Shaping a small binder for a Flavobacterium PrcB family protein

The starting design is a 71-residue minibinder, with a loop at its N-terminus and two helices, modelled against a PrcB family protease complex subunit from an unclassified Flavobacterium.

Target sequence: MKKLVVVFFAILSLSCSDDSLPIPAASLTITPVLIDKGLIFNANYNGTQHGEVIVNQSDWDNFRNNYWVDGITVAEANNINFNTQMILLVFDSPRTTGGYDAVINSISENNLNIMVQVAYSGNGDATQMPTRPYHFVKIPKSTKPVVFQ

Starting design: NHFFYGDDIPLTEETIEKYADYYLRYRLEKVAERRGAGGEPSEADRRRVEKAAARFRARLYEYYLAQLAAQ

Predicted starting complex, target first:
Amino acid sequence: MKKLVVVFFAILSLSCSDDSLPIPAASLTITPVLIDKGLIFNANYNGTQHGEVIVNQSDWDNFRNNYWVDGITVAEANNINFNTQMILLVFDSPRTTGGYDAVINSISENNLNIMVQVAYSGNGDATQMPTRPYHFVKIPKSTKPVVFQ
Amino acid sequence: NHFFYGDDIPLTEETIEKYADYYLRYRLEKVAERRGAGGEPSEADRRRVEKAAARFRARLYEYYLAQLAAQ
């Protein structure tokens, strides 16, 4: 009459092998490459704080020609490979003064989305002229939805 | 689509000159920043930015004159 001693020994072996800490929900940091960060002075464009994604050359050319004319001298704006890259645009609201800022703080990718954390900051200053802060970056191309928070 | 000048920020000859001067300084600072720490605009950069500032000033005067004509 053989006892189940061998089975008990095997069970102990298996329980020790699974003692690793659970990995937090998978979230990979994406390091953006700066295109430009600055102010638009003559923007006639959607008037809310928001983010946009540009995934092709035609939409990028349309944006640059119609809404970002002061960016004509920005060299990195000519260095986008839309086969492997896409653009994130972040805009503040139009402001009646300088002294405001819009910042992409972090970008991460989980299994569902690309998450973009945005900070809008600052106070009006003595410039007393219209400004609109922006922050434009390029990242690796993805088909995942982009969420600006 | 709207331009902000005239609707949100009234234009006068005095404010136009102030805005053009601020724009010029801003653009020169941006060019210097892109040349790296301690960078300064080249002479070619300065001429390009000064031309852009002159066009910006001219555009503000166009808005101002259009604003007056609409009264």

The first helix supplies most of the contacts. Its Tyr19, Tyr22, Tyr23 and Tyr26, joined by Phe56 from the second helix, cover a greasy patch around the target's Phe41 and Met129. Further along, the binder's Lys30 and Arg34 form salt bridges with the target's Asp36, while the N-terminal loop lies against the target's Asn44, Thr96 and Pro130.

All structures and outcomes here are computed rather than measured, with each effect judged by comparing predicted complexes. Every trial starts from the best design so far, and substitutions carry forward only where stated.

What does F4T/Y19L do to the starting design? Computed binding goes down sharply. Binder Phe4 had rested on the target's Pro130, while Tyr19 touched Met129 and hydrogen-bonded to the backbone of Gln128. The variant cannot be placed reliably, so neither substitution can be singled out.

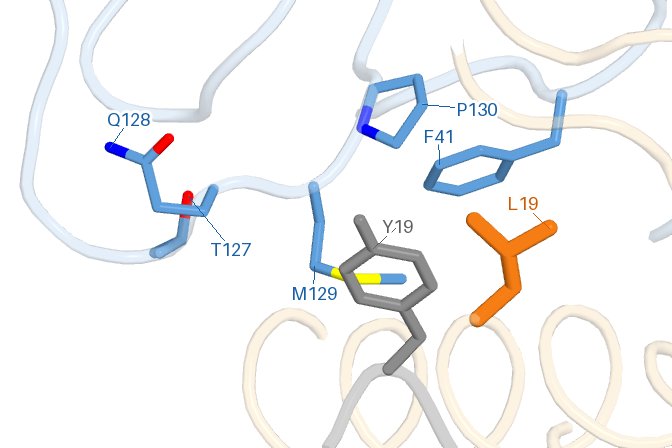
Y19L near the target's Gln128, Met129 and Pro130, with the old side chain in gray, the new one in orange and target residues in blue. Here and below, any dashes link polar atoms that lie close in one sampled model; a bond that most other predictions lack is treated as absent in the text.

How does F56Y fare? Predicted binding is essentially unchanged. With a hydroxyl added, this second-helix ring still meets the target's Phe41 but no longer Met129.

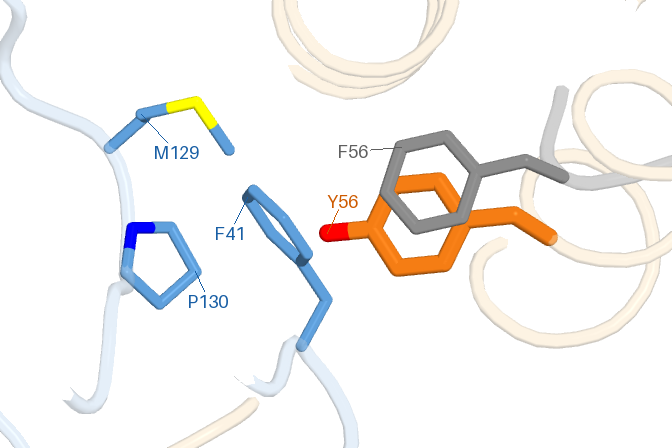
F56Y beside the target's Phe41, Met129 and Pro130.

What about R34V/F56L? This variant is expected to be a much weaker binder. Valine cannot make Arg34's salt bridge to the target's Asp36, and leucine replaces the ring that lay against Phe41 and Met129. Either could matter, and the modelled arrangement is too uncertain to say more.

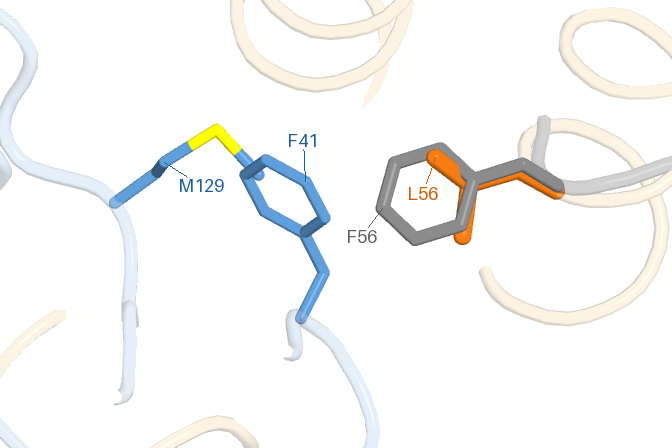
F56L near the target's Phe41 and Met129, with the variant laid onto the earlier design's pose.

What happens with R27H? It is predicted to boost binding, and it carries forward. In the first helix, Arg27 had hydrogen-bonded to the target's Asp70 and Thr73, whereas histidine settles against Phe41 and Ile72. A compact ring may suit the edge of the hydrophobic patch better than a long, charged side chain.

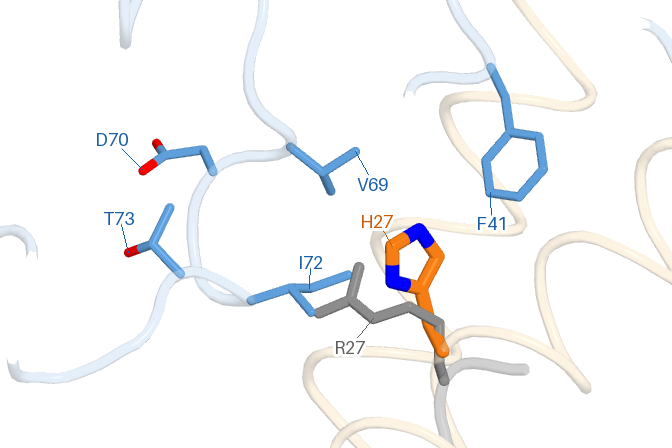
R27H among the target's Phe41, Asp70, Ile72 and Thr73.

With His27 in place, what does Y5I/F56Y do? The design is predicted to bind more weakly. In the binder's loop, Ile5 still touches the target's Pro130 but lacks Tyr5's hydrogen bond to the Phe41 backbone. Tyr56 also lets go of Met129, so there are two candidate causes.

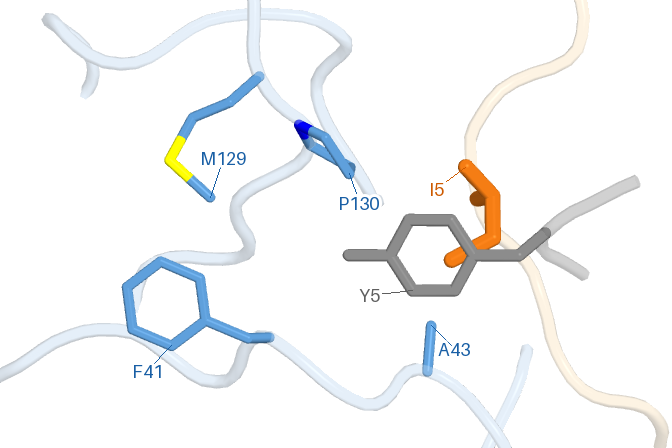
Y5I near the target's Phe41, Ala43 and Pro130.

Does F4T/D8E make a difference? Computed binding holds about level. Binder Phe4, by now lying against the target's Asn44, becomes a threonine that only grazes it, and neither acid at position 8 holds on to the target. A large ring at position 4 appears dispensable.

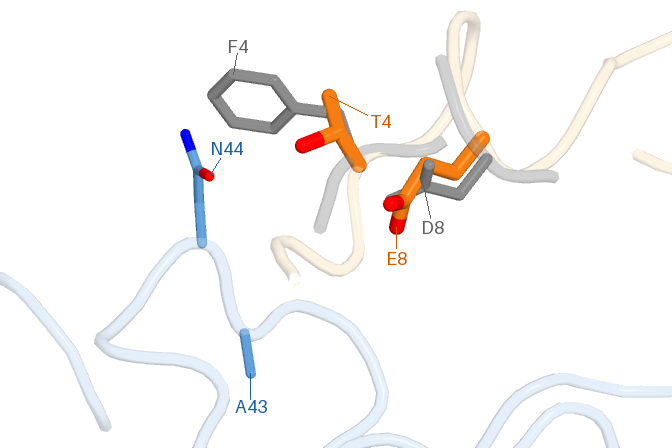
F4T/D8E, with the target's Ala43 and Asn44.

How does F56Y alone behave in the His27 design? This time it is predicted to diminish binding. Tyrosine trades the target's Met129 for Asn42, and binder Tyr5 loses its bond to the Phe41 backbone. The hydroxyl may disturb a snug cluster, at a cost that depends on its neighbours. F56Y could therefore account for the Y5I/F56Y result by itself.

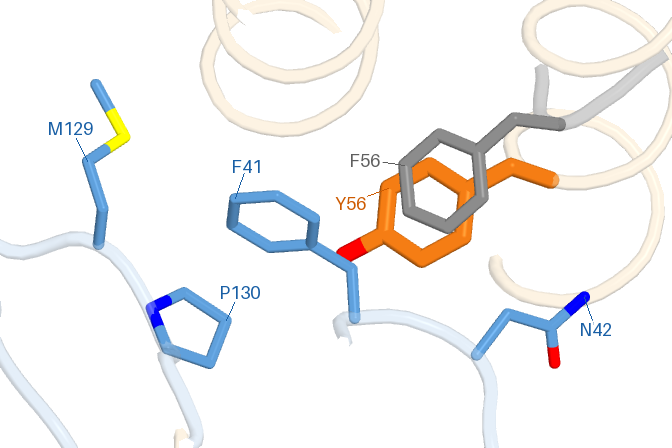
F56Y with the target's Phe41, Asn42 and Met129.

What comes of F4L/K30R? There is no real change in predicted binding. Binder Leu4 lies against the target's Pro94 instead of Asn44. Arg30 preserves lysine's links to Asp36 and the Lys37 backbone, exchanging a hydrogen bond with Tyr134 for a salt bridge to Asp70. Either positive side chain seems able to serve this acidic spot.

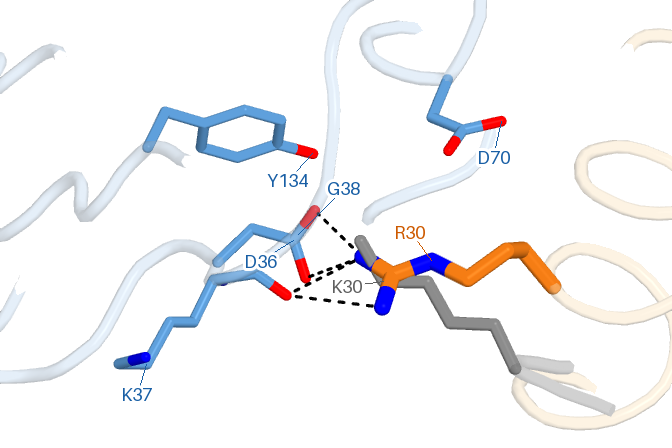
K30R near the target's Asp36, Lys37, Asp70 and Tyr134.

And K30A/R48L? Computed binding drops steeply. Alanine makes none of Lys30's links to the target's Asp36, Lys37 and Tyr134, and the binder moves on the surface. Leu48, in the second helix, touches the target's Thr73, where arginine had by then no lasting contact. Losing the charged anchor is the likelier cause, though the trial does not isolate it.

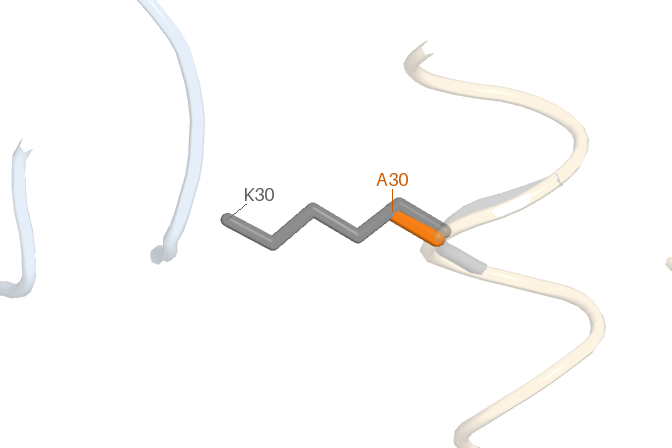
K30A, with the old binder laid onto the new pose and no target residue close enough to draw.

What does F3L/F4N do to the loop? The design is expected to be a stronger binder, and both substitutions stay. Binder Phe3 had touched the target's Pro94 and Pro130. Leu3 nestles among Ala43, Pro94, Arg95 and Thr96 and forms a backbone hydrogen bond with Asn44, which Asn4 continues to touch. Binder Asn1, His2 and Tyr5 gain contacts too, suggesting that the smaller pair lets the whole loop lie closer.

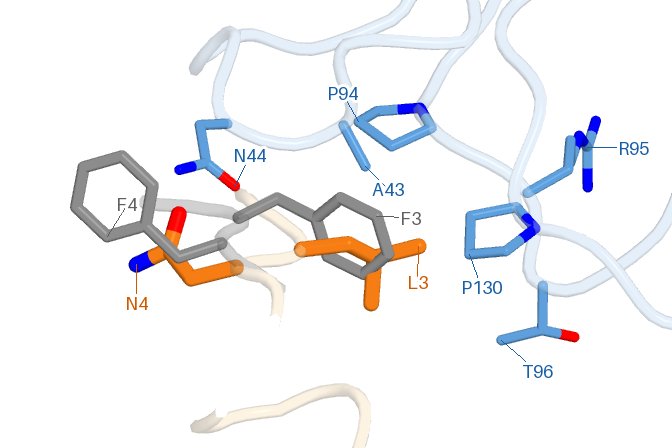
F3L/F4N with the target's Ala43, Asn44, Pro94, Arg95 and Thr96.

Where does D8E/A52L lead? Computed binding goes up, making this the best design so far. In the second helix, Ala52 had touched the target's Ile72. The longer leucine reaches Asp70, and binder Arg48 regains Thr73. Glu8 stays clear of the target, so better filling by leucine is the more plausible explanation, although it is not tested alone.

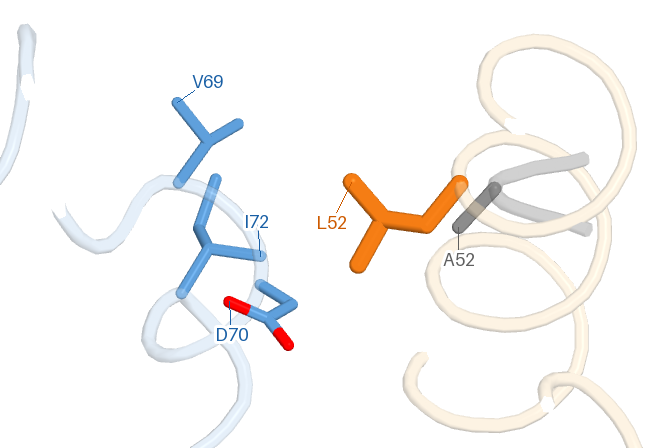
A52L beside the target's Val69, Asp70 and Ile72.

What is the effect of G6S/F56Y? It is predicted to diminish binding greatly. Tyr56 keeps both Phe41 and Met129 on the target here, and position 6 has no lasting contact before or after. Yet binder Leu3 slips off the target's Arg95 and Thr96. The loop may need glycine's flexibility, but the tyrosine could contribute as well.

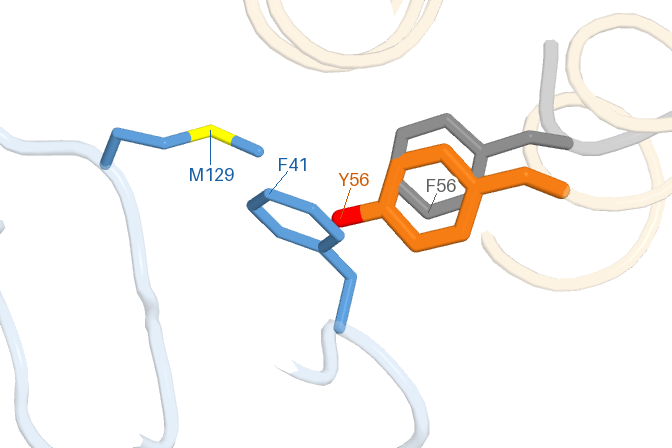
F56Y next to the target's Phe41 and Met129.

How does H2P turn out? The variant is predicted to bind more weakly. Binder His2 had hydrogen-bonded to the target's Asn46, while proline sits against Asn42, Ala43 and Asn44. Leu3 again leaves the target's Arg95 and Thr96. Proline donates no hydrogen bond and restricts the backbone, which probably redirects the loop.

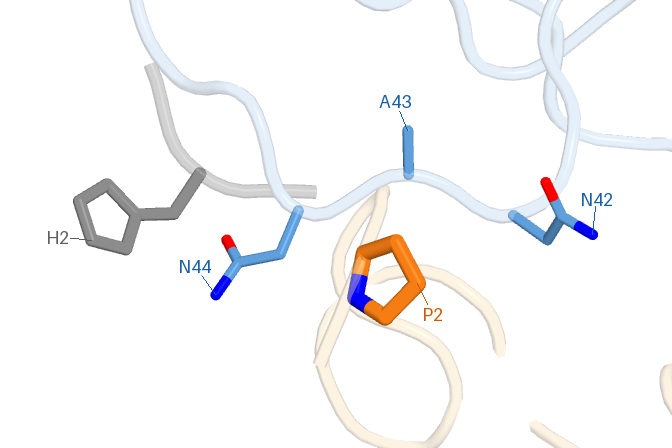
H2P near the target's Asn42, Ala43 and Asn44, with the old binder laid onto the new pose.

What about H2P/Y19I together? Computed binding falls a long way. Binder Pro2 only brushes the target's Asn44, and Leu3 suffers the same losses. Ile19 retains tyrosine's contacts with the target's Met129 and Pro130, but binder Phe56 parts from Met129.

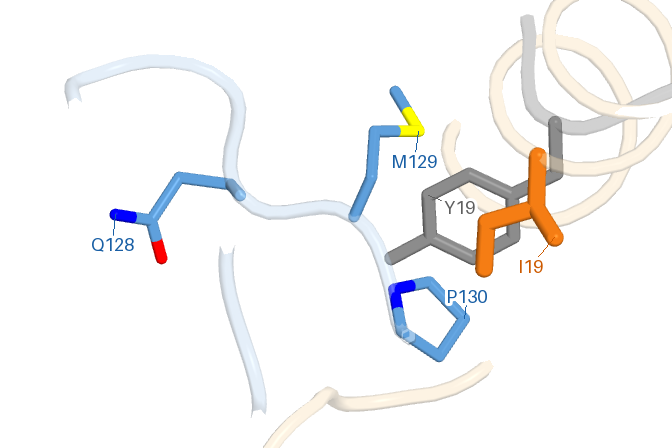
Y19I beside the target's Gln128, Met129 and Pro130.

What does Y19I do by itself? It is expected to make a far weaker binder. Ile19 reaches the target's Met129 but not Pro130, and binder Phe56 again loses Met129. The broad tyrosine ring probably helps organize this cluster in a way a shorter, branched side chain cannot, which also fits the earlier F4T/Y19L result.

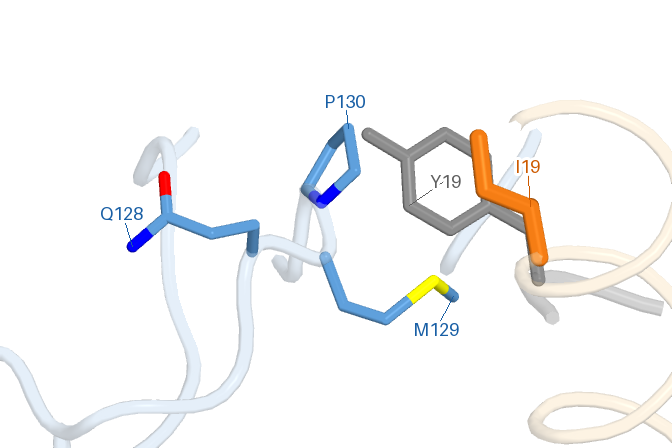
Y19I alone, with the target's Gln128, Met129 and Pro130.

How does Y5I/F56Y fare with the reshaped loop? The design is predicted to bind much more weakly. Binder Ile5 touches the target's Ala43 and Pro130 but gives up Tyr5's hydrogen bonds to Phe41 and Asn44. Tyr56 now bonds to the Phe41 backbone and loses Met129. Evidently that new bond does not make up for the combined disruption.

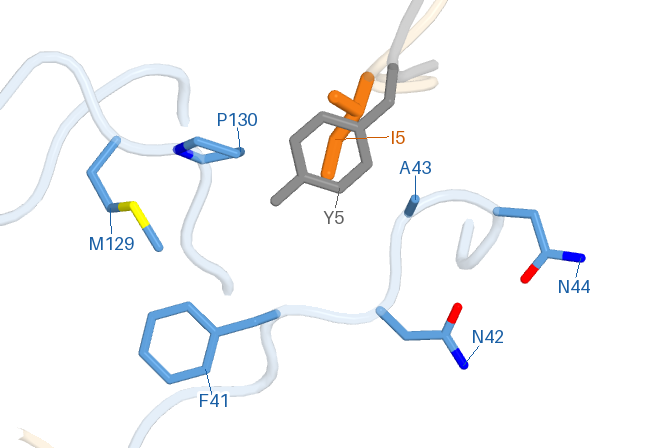
Y5I near the target's Phe41, Ala43, Asn44 and Pro130.

What happens with F56M/Y63T? Computed binding goes down heavily. Binder Met56 scarcely reaches the target's Phe41 and misses Met129, while Thr63 loses tyrosine's contact with Asn44. The binder sits differently, and its Leu3 leaves the pocket by the target's Pro94. Removing both rings probably deprives the second helix of support, though their shares are unknown.

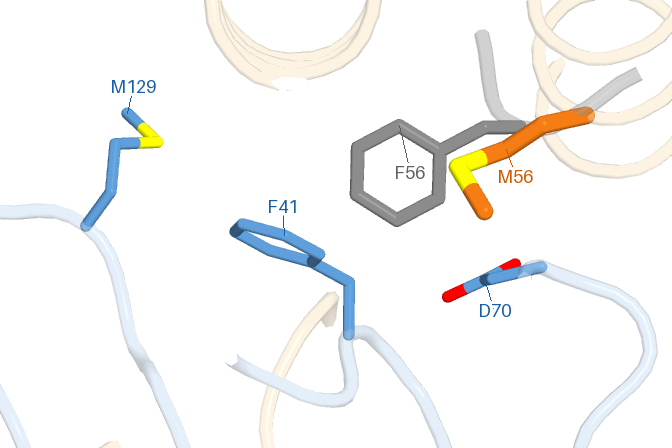
F56M with the target's Phe41, Asp70 and Met129.

Does E13R/K18R change anything? Predicted binding stays about where it was. Neither first-helix position had a lasting contact, and afterwards only Arg18 skims the target's Gln128. Side chains this peripheral seem to have little influence.

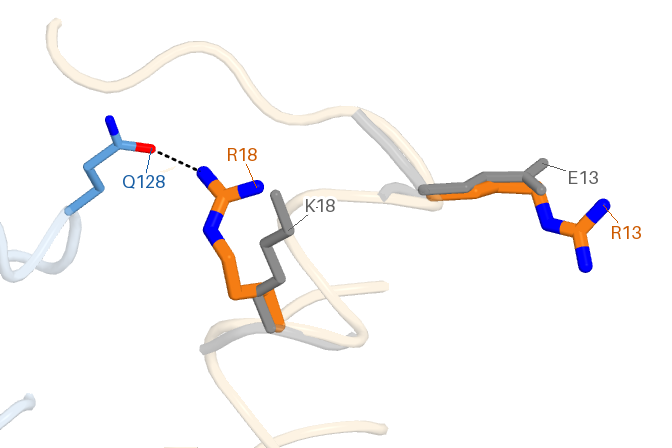
E13R/K18R, with the target's Gln128.

The best design overall carries F3L/F4N/D8E/R27H/A52L. It has a confidently modelled interface and is predicted to bind much more tightly than the starting design.

Final design: NHLNYGDEIPLTEETIEKYADYYLRYHLEKVAERRGAGGEPSEADRRRVEKLAARFRARLYEYYLAQLAAQ

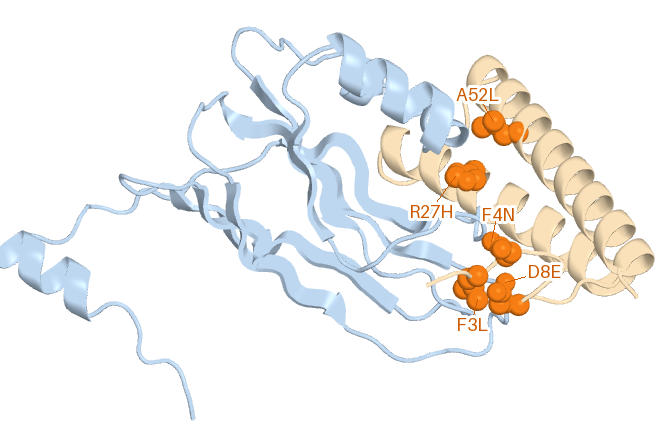
The whole final complex, with the target in pale blue, the binder in pale orange and side chains that differ from the start as orange spheres.

For this target, the predictions favor an aromatic cover over Phe41, Met129 and Pro130. The binder's Tyr19 and Phe56 have the most direct support, while Tyr5, Tyr22, Tyr23 and Tyr26 complete the modelled contact. Near the target's Asp70 and Ile72, they favor histidine at binder position 27 and probably leucine at 52. The target's Asp36 appears to want positive partners, with lysine or arginine at binder position 30 and arginine at 34.

In the binder's loop, the predictions favor His2 beside the target's Asn46, Leu3 against Pro94, Arg95 and Thr96, and, tentatively, Gly6. Binder positions 4, 8, 13 and 18 look forgiving. The clearest things to avoid are proline at 2, isoleucine at 19 and tyrosine at 56. Removing the charges at 30 or 34, or the rings at 5, 56 or 63, also looks risky, although that evidence comes only from paired substitutions.